Antibody Fv variants against a bacterial helix-turn-helix transcriptional regulator

The target is a bacterial helix-turn-helix transcriptional regulator: MAANPELEKFGKQLRKLRKTRELSQEKLAELTGLHRTYIGGIERGERNVSLVNIVRLAKALSVSPSELLKQIE

The starting Fv, numbered sequentially along each chain: VH: EVQLVQSGAEVKKPGSSVKVSCKASGGTLDYHIVSWVRQAPGQGLEWMGGIYVSLGKANYAQKFQGRVTITADESTSTAYMELSSLRSEDTAVYYCARRGHSRWFLASWGQGTLVTVSS VL: NFMLTQPHSVSESPGKTVTISCTRSSGSISTYFVYWYQQRPGSAPTTVIYENNKRPSGVPDRFSGSIDSSSNSASLTISGLKTEDEADYYCQSSDSSKDVVVFGGGTKLTVL

Predicted starting complex, target first:
């Protein structure tokens, strides 16, 4: 399947926020209860992340869900 | 602008417990980490632990593991720190702090709560 | 599991420059951010440097921070010292993989 621009934008924003919070993918997985490979796939734009998982990621990153979506407009 | 307002000073006897509150005014604690830091008279700052408020997940410095409990109530925008089995060396000012951009950046501080442990 | 070591006190005259060191005992100083807090007597701490070398709004540019990987240390430098800079200064860093946060022992700055 061709790359999805929205998923790529979300993945880049997730990676940016994770690194700013000094979190490894493994630590973010621990905080969220998600698998590290799933987080890696999201960051590479390969996964269509659910709203529930967006909220879960936001809680672990200590940002509002809107901040995760900021680049999608 | 968010302000952190802490509960008032307390005098406690050895062996008892204290619970200090930290309320966000002009905002919420949702999607924040709140840390607790203490300072004994004439001493430096000492991190006790923190809580991911929206996850309800707390973590503690090893020194305080087993004696400290950190909780938060999103509905009242209040975090709590409870320290049990108090000793005289627990006499200190207890601060809450809310994080900034980085996970452990303590950007906003409460006014502090003096806890005195004496017989 | 690591310590941050600061000099106990430093002093310097108004208008001069002072540097306060913060040496990490284990792990690399470069791996996690360093923060610097100023505390005046009777007050809660306030931030003067975050994320190694950044200043919050309202902090004068005479406050600067740096990292030296070869000595495994961070430094807070205050140029153009003013009497109002007299305070205690604390560095802070972490090991985020272990959820450990550590403050340095603090440095009392006296401006004579």
């Amino acid at each position: 399947m061709a790359a999805n621009p929205e998923l790529e934008k979300f993945g880049k924003q997730l990676r940016k926020l994770r690194k700013t919070r000094e979190l490894s993918q493994e630590k973010l997985a621990e905080l969220t209860g998600l698998h590290r490979t799933y987080i890696g796939g999201i960051e590479r734009g390969e996964r269509n992340v659910s709203l529930v998982n967006i909220v879960r990621l936001a809680k672990a990153l200590s940002v509002s869900p809107s901040e995760l979506l900021k680049q999608i407009e | 602008e968010v302000q952190l307002v802490q509960s008032g000073a307390e005098v406690k006897k050895p062996g008892s417990s204290v619970k200090v509150s930290c309320k966000a005014s002009g905002g919420t604690l949702d999607y924040h980490i709140v840390s607790w830091v203490r300072q004994a008279p004439g001493q430096g700052l000492e991190w006790m632990g923190g809580i991911y408020v929206s996850l309800g997940k707390a973590n503690y410095a090893q020194k305080f593991q087993g004696r400290v409990t950190i909780t938060a109530d999103e509905s009242t925008s209040t975090a709590y720190m409870e320290l049990s089995s108090l000793r005289s060396e627990d006499t200190a000012v207890y601060y809450c702090a809310r994080r900034g951009h980085s996970r452990w950046f303590l950007a906003s501080w409460g006014q502090g709560t003096l806890v005195t442990v004496s017989s | 599991n690591f310590m941050l070591t600061q000099p106990h006190s430093v002093s310097e005259s108004p208008g001069k420059t002072v540097t306060i060191s913060c040496t990490r005992s284990s792990g690399s100083i470069s791996t996690y951010f360093v923060y610097w807090y100023q505390q005046r007597p009777g007050s809660a701490p306030t931030t003067v440097i975050y994320e190694n070398n950044k200043r919050p709004s309202g902090v004068p540019d005479r406050f600067s921070g740096s990292i030296d990987s070869s000595s495994n240390s961070a430094s807070l430098t205050i140029s153009g010292l003013k009497t109002e800079d007299e305070a205690d200064y604390y560095c802070q860093s972490s090991d985020s993989s272990k959820d450990v946060v550590v403050f340095g022992g603090g440095t009392k700055l006296t401006v004579l």

All structures and binding effects described here are computed estimates, which experiments would have to confirm.

Mutant 1. For heavy-chain Arg103Glu + light-chain Phe33Ser + Ser97Tyr + Asp99Gln, we expect binding on par with the starting design's. Light-chain Ser33 keeps the backbone hydrogen bond to target Glu22 and replaces ring packing with another hydrogen bond. Light-chain Gln99 rests against target Lys27 but cannot form aspartate's salt bridge. Heavy-chain residue 103 leaves target Leu23, while neighbouring Trp104 gains packing against target Arg21. Gains and losses seem to cancel, and the starting design is kept.

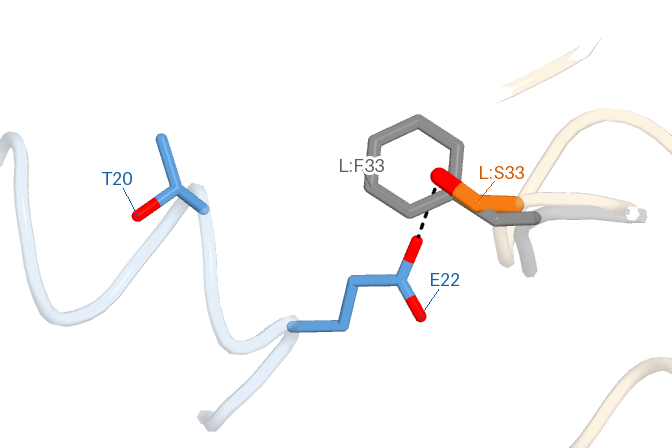
Light-chain Phe33Ser, with the old side chain in gray, the new one in orange, and target Thr20 and Glu22 in blue. In every panel, a dashed line is a polar contact in that particular model; the text goes by what most predictions agree on, which may be fewer bonds.

Mutant 2. Modelling suggests that, upon heavy-chain Tyr52Phe + Leu55Asp + Ser102Thr, the Fv loses much of its affinity. No reliable complex emerges, so only the old contacts offer guidance. Heavy-chain Tyr52 lies against target Leu31, and Leu55 against target Lys59 and Ala60, whereas Ser102 only grazes the target. A charged aspartate in leucine's nonpolar contact is a plausible cause, although the mutations are not separated.

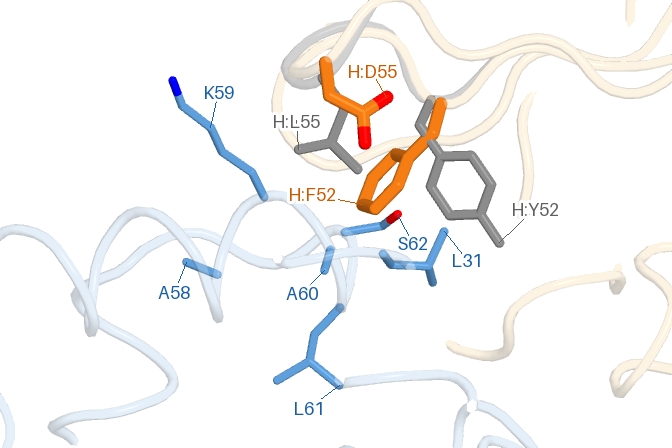
Heavy-chain Tyr52Phe + Leu55Asp, laid onto the earlier design's pose, with target Leu31 and Ala58 through Ser62.

Mutant 3. The short version for heavy-chain Tyr52Leu + Ser54Tyr + Leu55Gln: likely much worse binding. In the starting design these CDR-H2 residues cover target Leu31, Lys59 and Ala60. The mutant cannot be placed with confidence. Removing a ring at 52, adding one at 54 and making 55 polar probably spoils the loop's fit to this helical surface.

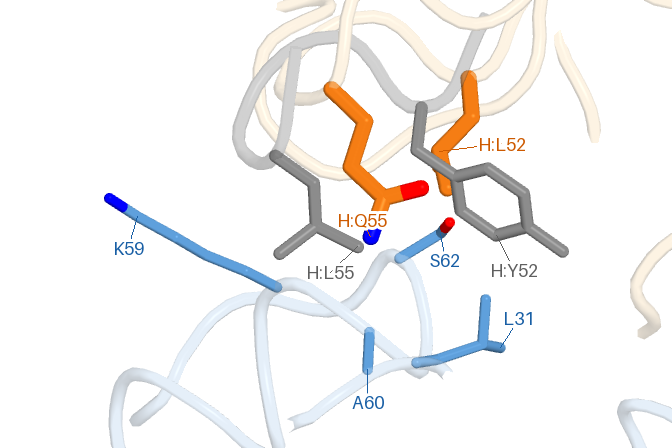
Heavy-chain Tyr52Leu + Leu55Gln, with target Leu31, Lys59, Ala60 and Ser62.

Mutant 4. For heavy-chain Tyr31Ala + light-chain Tyr35Arg, we expect far weaker binding than the starting design's. Heavy-chain Tyr31 spreads across target Ala58, Lys59, Val63, Ser64 and Pro65, a surface that alanine's methyl group cannot cover. Light-chain Tyr35 only brushes target Glu22. The missing heavy-chain ring is therefore the likelier cause, but the mutant's binding geometry is uncertain and the arginine may contribute.

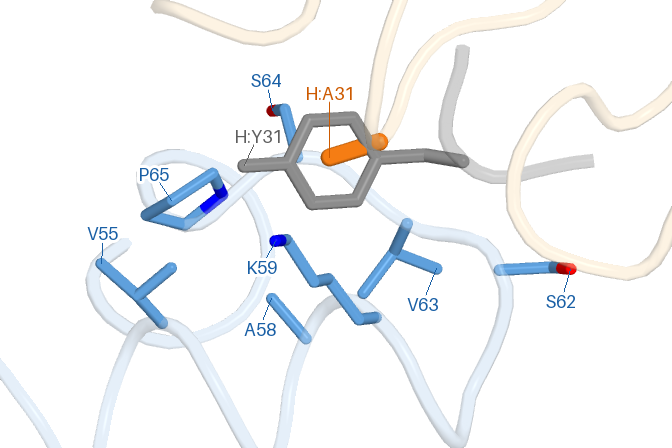
Heavy-chain Tyr31Ala, with target Ala58, Lys59 and Ser62 through Pro65.

Mutant 5. Modelling suggests that, upon heavy-chain Asp30Ser + His101Asp + light-chain Tyr32Asn, the Fv gains affinity. In the light chain, Asn32 replaces packing against target Glu22 with a hydrogen bond, Tyr35 also bonds to that glutamate, and Asp99 gains packing against target Lys27. Heavy-chain residue 101 loses its backbone hydrogen bond to target Arg21, though its new negative charge may suit that arginine. Heavy-chain residue 30 has no lasting contact in either form. All three mutations are carried forward in the best design so far.

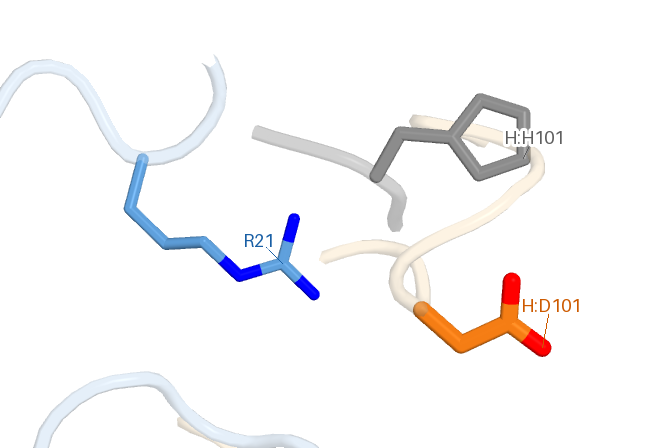
Heavy-chain His101Asp and target Arg21, with the old binder laid onto the new pose.

Mutant 6. The short version for heavy-chain Ser54Thr + Lys57Asn + Phe105Arg + light-chain Phe33Thr: likely much worse binding than mutant 5. Beforehand, heavy-chain Ser54 and Lys57 touch target Lys59 and Leu31 respectively, and light-chain Phe33 covers target Thr20 and Glu22. Heavy-chain Phe105 has no regular target contact, but a charge there could disturb the Fv's own packing. Without a dependable model of the complex, the cause stays open.

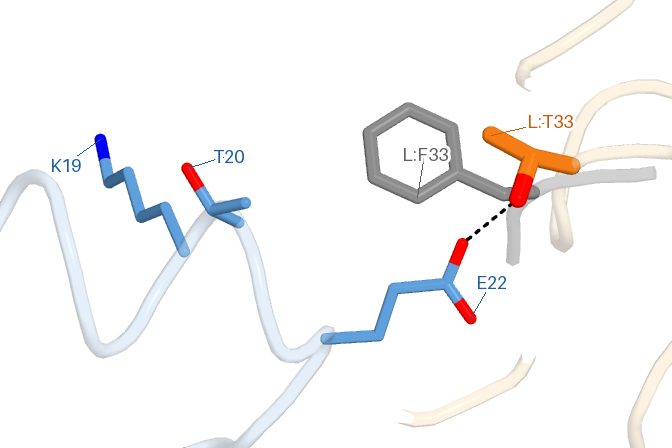
Light-chain Phe33Thr, with target Lys19, Thr20 and Glu22.

Mutant 7. For heavy-chain Asp101Glu + Ser102Ala + Arg103Val + light-chain Ser94Ile, we expect stronger binding than mutant 5's. Heavy-chain Glu101 makes backbone hydrogen bonds to target Arg21 and to the main chain of target Ser62. In the same loop, Trp104 settles against target Ser62, Ala102 eases away from target Glu67, and residue 103 remains unengaged. Better seating of CDR-H3 appears to outweigh the hydrogen bonds to target Glu22 lost at light-chain positions 94 and 35. This becomes the best design so far.

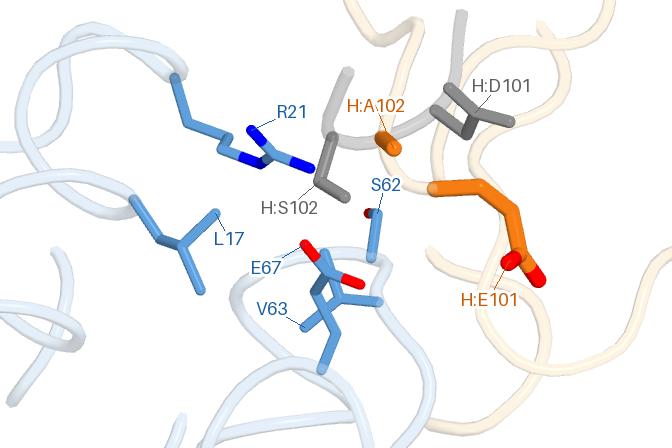
Heavy-chain Asp101Glu + Ser102Ala, with target Arg21, Ser62, Val63 and Glu67.

Mutant 8. Modelling suggests that, upon heavy-chain Tyr31His + Arg99Leu + light-chain Phe33Arg, affinity falls far below mutant 7's. The bound orientation is unresolved. Histidine offers a smaller, more polar ring to the patch from target Ala58 to Pro65, and arginine replaces the ring lying against target Glu22. Heavy-chain Arg99 scarcely reaches target Ser62, although it could help shape its own loop.

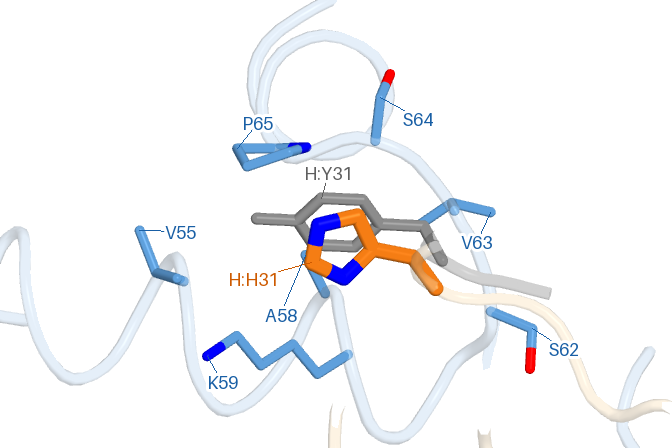
Heavy-chain Tyr31His, laid onto the earlier design's pose, with target Ala58, Lys59 and Ser62 through Pro65.

Mutant 9. The short version for heavy-chain Tyr52Asn + Arg99Gln: likely much worse binding than mutant 7. There, heavy-chain Tyr52 spans target Leu31 and Ala60, nonpolar side chains that a short amide would cover poorly. This suggests a need for the ring, but no trustworthy structure supports the idea, and heavy-chain Arg99 is again lost alongside it.

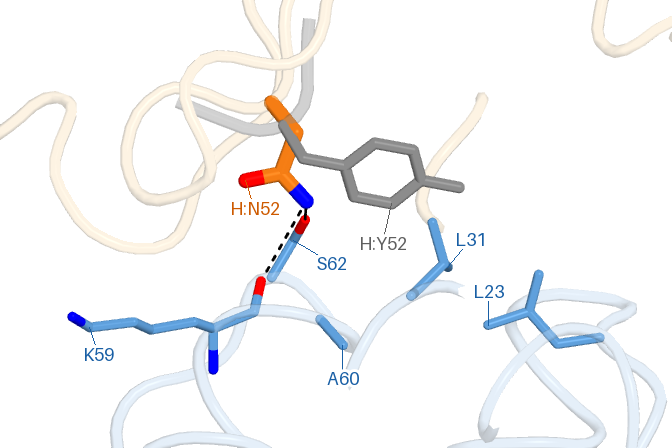
Heavy-chain Tyr52Asn, with target Leu23, Leu31, Lys59, Ala60 and Ser62.

Mutant 10. For heavy-chain Glu101Asp + Val103Arg, we expect stronger binding than mutant 7's. The contacts do not explain the gain: Asp101 keeps the same backbone hydrogen bonds to target Arg21 and Ser62, and heavy-chain residue 103 still has no steady partner. Both reversions are carried forward. The design now differs from mutant 5 only by heavy-chain Ser102Ala + light-chain Ser94Ile, so that pair accounts for its predicted advantage over that mutant.

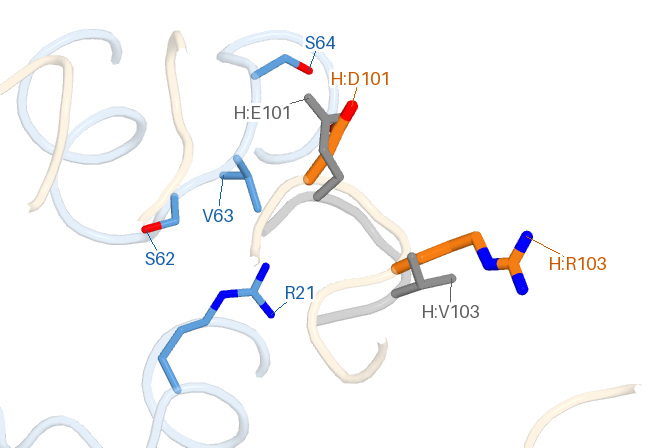
Heavy-chain Glu101Asp + Val103Arg, with target Arg21, Ser62, Val63 and Ser64.

Mutant 11. Modelling suggests that, upon heavy-chain Asp101Lys, the Fv loses affinity relative to mutant 10. The backbone hydrogen bonds to target Arg21 and Ser62 disappear, as does the packing of heavy-chain Trp104 against that serine. Repulsion between the lysine and target Arg21 plausibly displaces the loop. This single mutation illustrates how a side chain can matter even where the backbone makes the bonds.

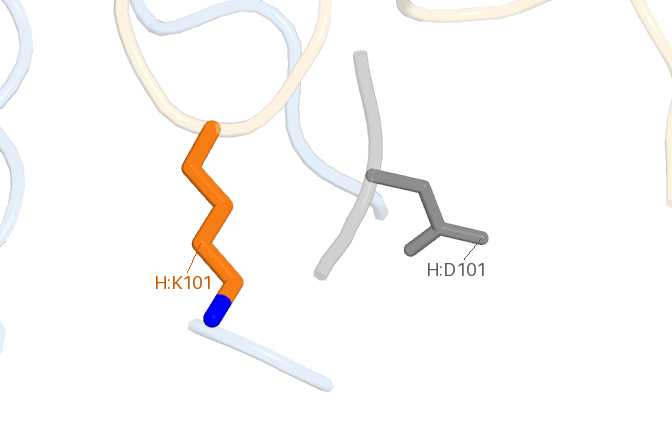
Heavy-chain Asp101Lys, with the old binder laid onto the new pose and no target residue near enough to draw.

Mutant 12. The short version for light-chain Ile94Asn: likely better binding than mutant 10. Either residue only skims target Glu22, although a polar amide may be the more comfortable neighbour for a carboxylate. The new contact lies elsewhere, a main-chain hydrogen bond between heavy-chain Tyr31 and target Val63, which suggests a small adjustment of the whole Fv. This is now the best design so far.

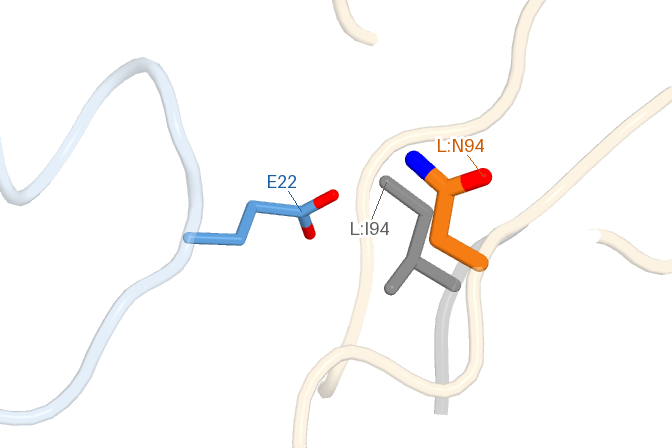
Light-chain Ile94Asn, with target Glu22.

Mutant 13. For heavy-chain Asp101Phe + light-chain Asn32Gly, we expect far weaker binding than mutant 12's. The phenylalanine keeps the backbone bond to target Arg21 and lies across target Ser62, Val63 and Ser64. However, its main-chain bond to target Ser62 is lost, along with that between heavy-chain Tyr31 and target Val63. The extra packing apparently cannot replace these bonds and the negative charge. Light-chain residue 32 remains marginal to the interface, though glycine may loosen its loop.

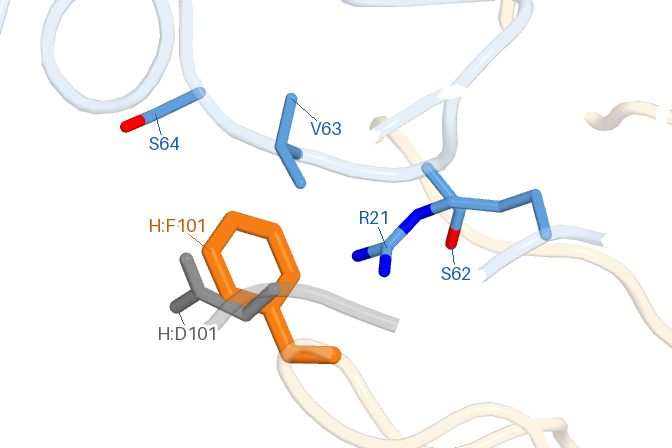
Heavy-chain Asp101Phe, with target Arg21, Ser62, Val63 and Ser64.

Mutant 14. Modelling suggests that, upon heavy-chain Leu55Gln + Ala102Tyr + light-chain Asn94Glu + Ser97Gln, much of mutant 12's affinity is lost. No convincing complex is found, and several causes are possible. Heavy-chain Gln55 brings a polar group to leucine's contact with target Leu31, Lys59 and Ala60, heavy-chain Tyr102 adds bulk near target Glu67, and light-chain Glu94 puts a like charge near target Glu22.

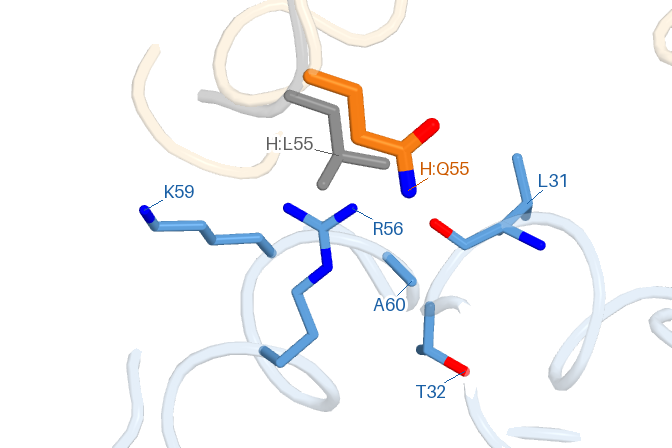
Heavy-chain Leu55Gln, laid onto the earlier design's pose, with target Leu31, Thr32, Arg56, Lys59 and Ala60.

Mutant 15. The short version for heavy-chain Leu55Phe + Asp101Tyr + light-chain Asn32Tyr + Phe33Tyr: likely much worse binding than mutant 12. Every replacement is larger, affecting the contacts around target Leu31, Arg21 and Glu22 at once, and the heavy-chain acid at 101 is removed. Crowding is a reasonable inference, but the mutant's placement is too uncertain to show it.

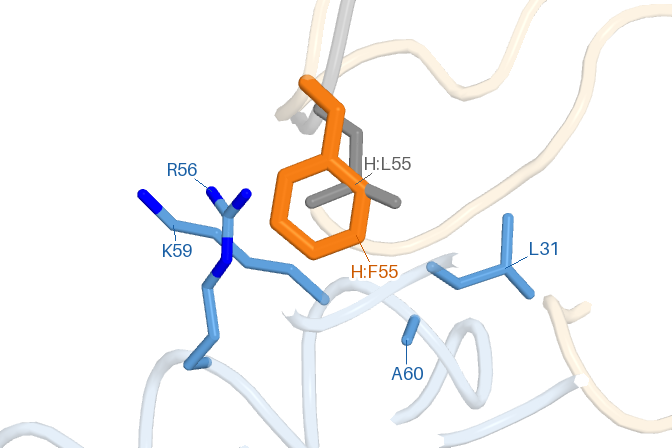
Heavy-chain Leu55Phe, laid onto the earlier design's pose, with target Leu31, Arg56, Lys59 and Ala60.

Mutant 16. For heavy-chain Ser54Ala + Gly100Asn, we expect far weaker binding than mutant 12's. Ala54 still meets target Lys59, but Asn100 gives up glycine's light touch on target Arg21 and Ser62, and the interface rearranges. Heavy-chain Tyr52 and Leu55 leave target Leu31, and heavy-chain Lys57 loses its hydrogen bond to the backbone of target Glu30. New hydrogen bonds, from heavy-chain Tyr52 to target Arg21 and light-chain Asn32 to target Glu22, seem not to compensate. Glycine may permit a CDR-H3 shape on which the other contacts depend.

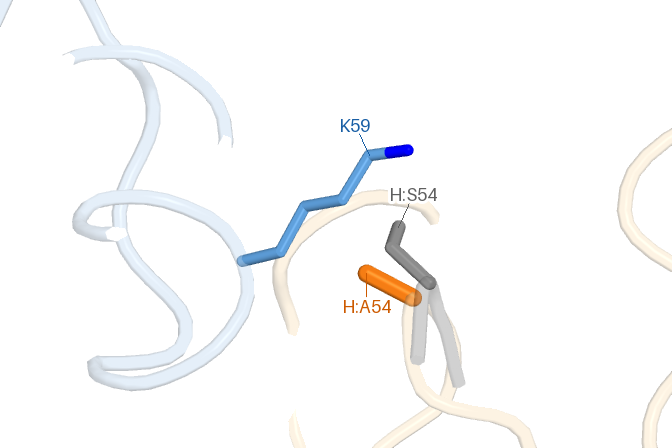
Heavy-chain Ser54Ala, with target Lys59.

Mutant 17. Modelling suggests that, upon light-chain Asn32Tyr + Phe33Tyr, affinity drops far below mutant 12's. The contacts offer no explanation: Tyr32 adds packing against target Glu22, while Tyr33 preserves phenylalanine's interactions with target Thr20 and Glu22. This pair, also present in mutant 15, is thus enough for a large predicted loss.

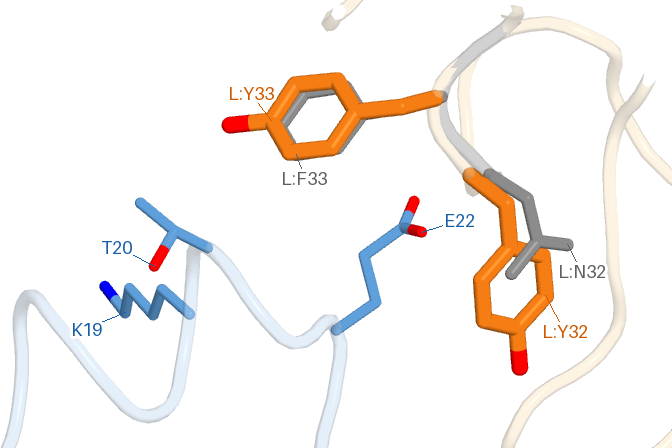
Light-chain Asn32Tyr + Phe33Tyr, with target Lys19, Thr20 and Glu22.

Mutant 18. The short version for heavy-chain Tyr31Phe + Tyr52Asp + Asp101Asn: likely much worse binding than mutant 12. Position 31 keeps its ring but loses the hydroxyl, and position 101 loses its charge near target Arg21. The harshest change is probably at 52, where a carboxylate replaces the ring covering target Leu31 and Ala60. The complex cannot be modelled reliably, and the contributions remain entangled.

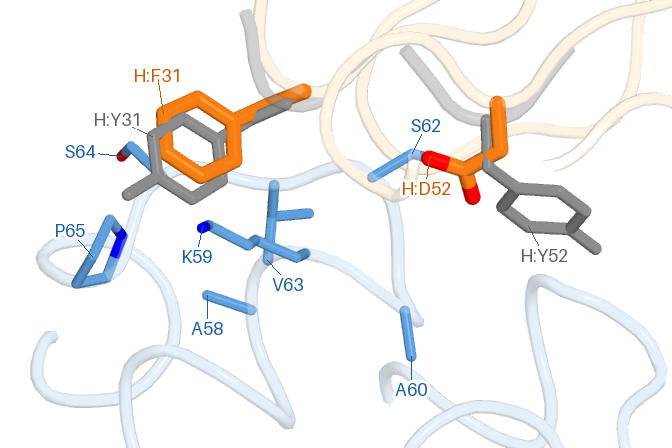
Heavy-chain Tyr31Phe + Tyr52Asp, with target Ala58 through Ala60 and Ser62 through Pro65.

The best design overall is mutant 12, which is predicted to bind far better than the starting Fv and has a confidently modelled interface. It carries heavy-chain Asp30Ser + His101Asp + Ser102Ala and light-chain Tyr32Asn + Ser94Asn.

Its sequence is: VH: EVQLVQSGAEVKKPGSSVKVSCKASGGTLSYHIVSWVRQAPGQGLEWMGGIYVSLGKANYAQKFQGRVTITADESTSTAYMELSSLRSEDTAVYYCARRGDARWFLASWGQGTLVTVSS VL: NFMLTQPHSVSESPGKTVTISCTRSSGSISTNFVYWYQQRPGSAPTTVIYENNKRPSGVPDRFSGSIDSSSNSASLTISGLKTEDEADYYCQSNDSSKDVVVFGGGTKLTVL

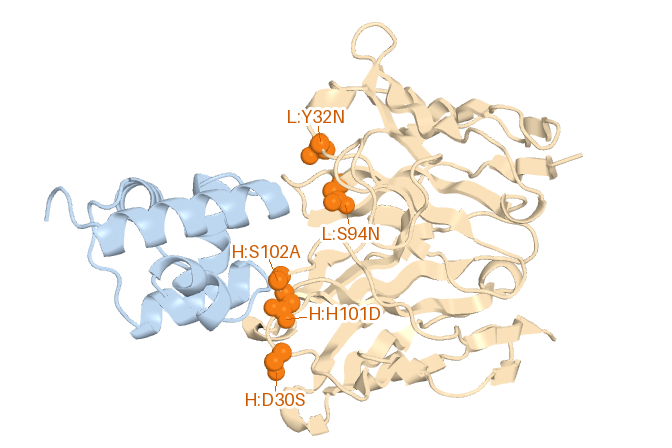
The whole final complex, with the target in pale blue, the Fv in pale orange, and side chains that differ from the start as orange spheres.

Against this target, the predictions favor aromatic and aliphatic side chains over the helical surface. Heavy-chain Tyr31 covers target Ala58, Lys59 and Val63 through Pro65, while heavy-chain Tyr52 and Leu55 cover target Leu31 and Ala60. Beside them, the small heavy-chain Ser54 meets target Lys59, and heavy-chain Lys57 bonds to the backbone of target Glu30 and Leu31.

At the target's loops, the predictions favor hydrogen bonds and a close fit. Heavy-chain position 101 does best as an acid whose backbone engages target Arg21 and Ser62, flanked by the small Gly100 and Ala102, with heavy-chain Trp104 against target Thr20 and Arg21. Light-chain Phe33 and Ser96 hold target Glu22, with neutral, polar asparagines nearby at light-chain 32 and 94. Light-chain Asp99 pairs with target Lys27, although it and light-chain Phe33 are replaceable in one combination.

The predictions disfavor lysine at heavy-chain 101. On the less direct evidence of combined mutations, they also disfavor aromatic residues there, replacing the heavy-chain tyrosines at 31 and 52, making heavy-chain 55 polar, enlarging heavy-chain Gly100, and pairing tyrosines at light-chain 32 and 33.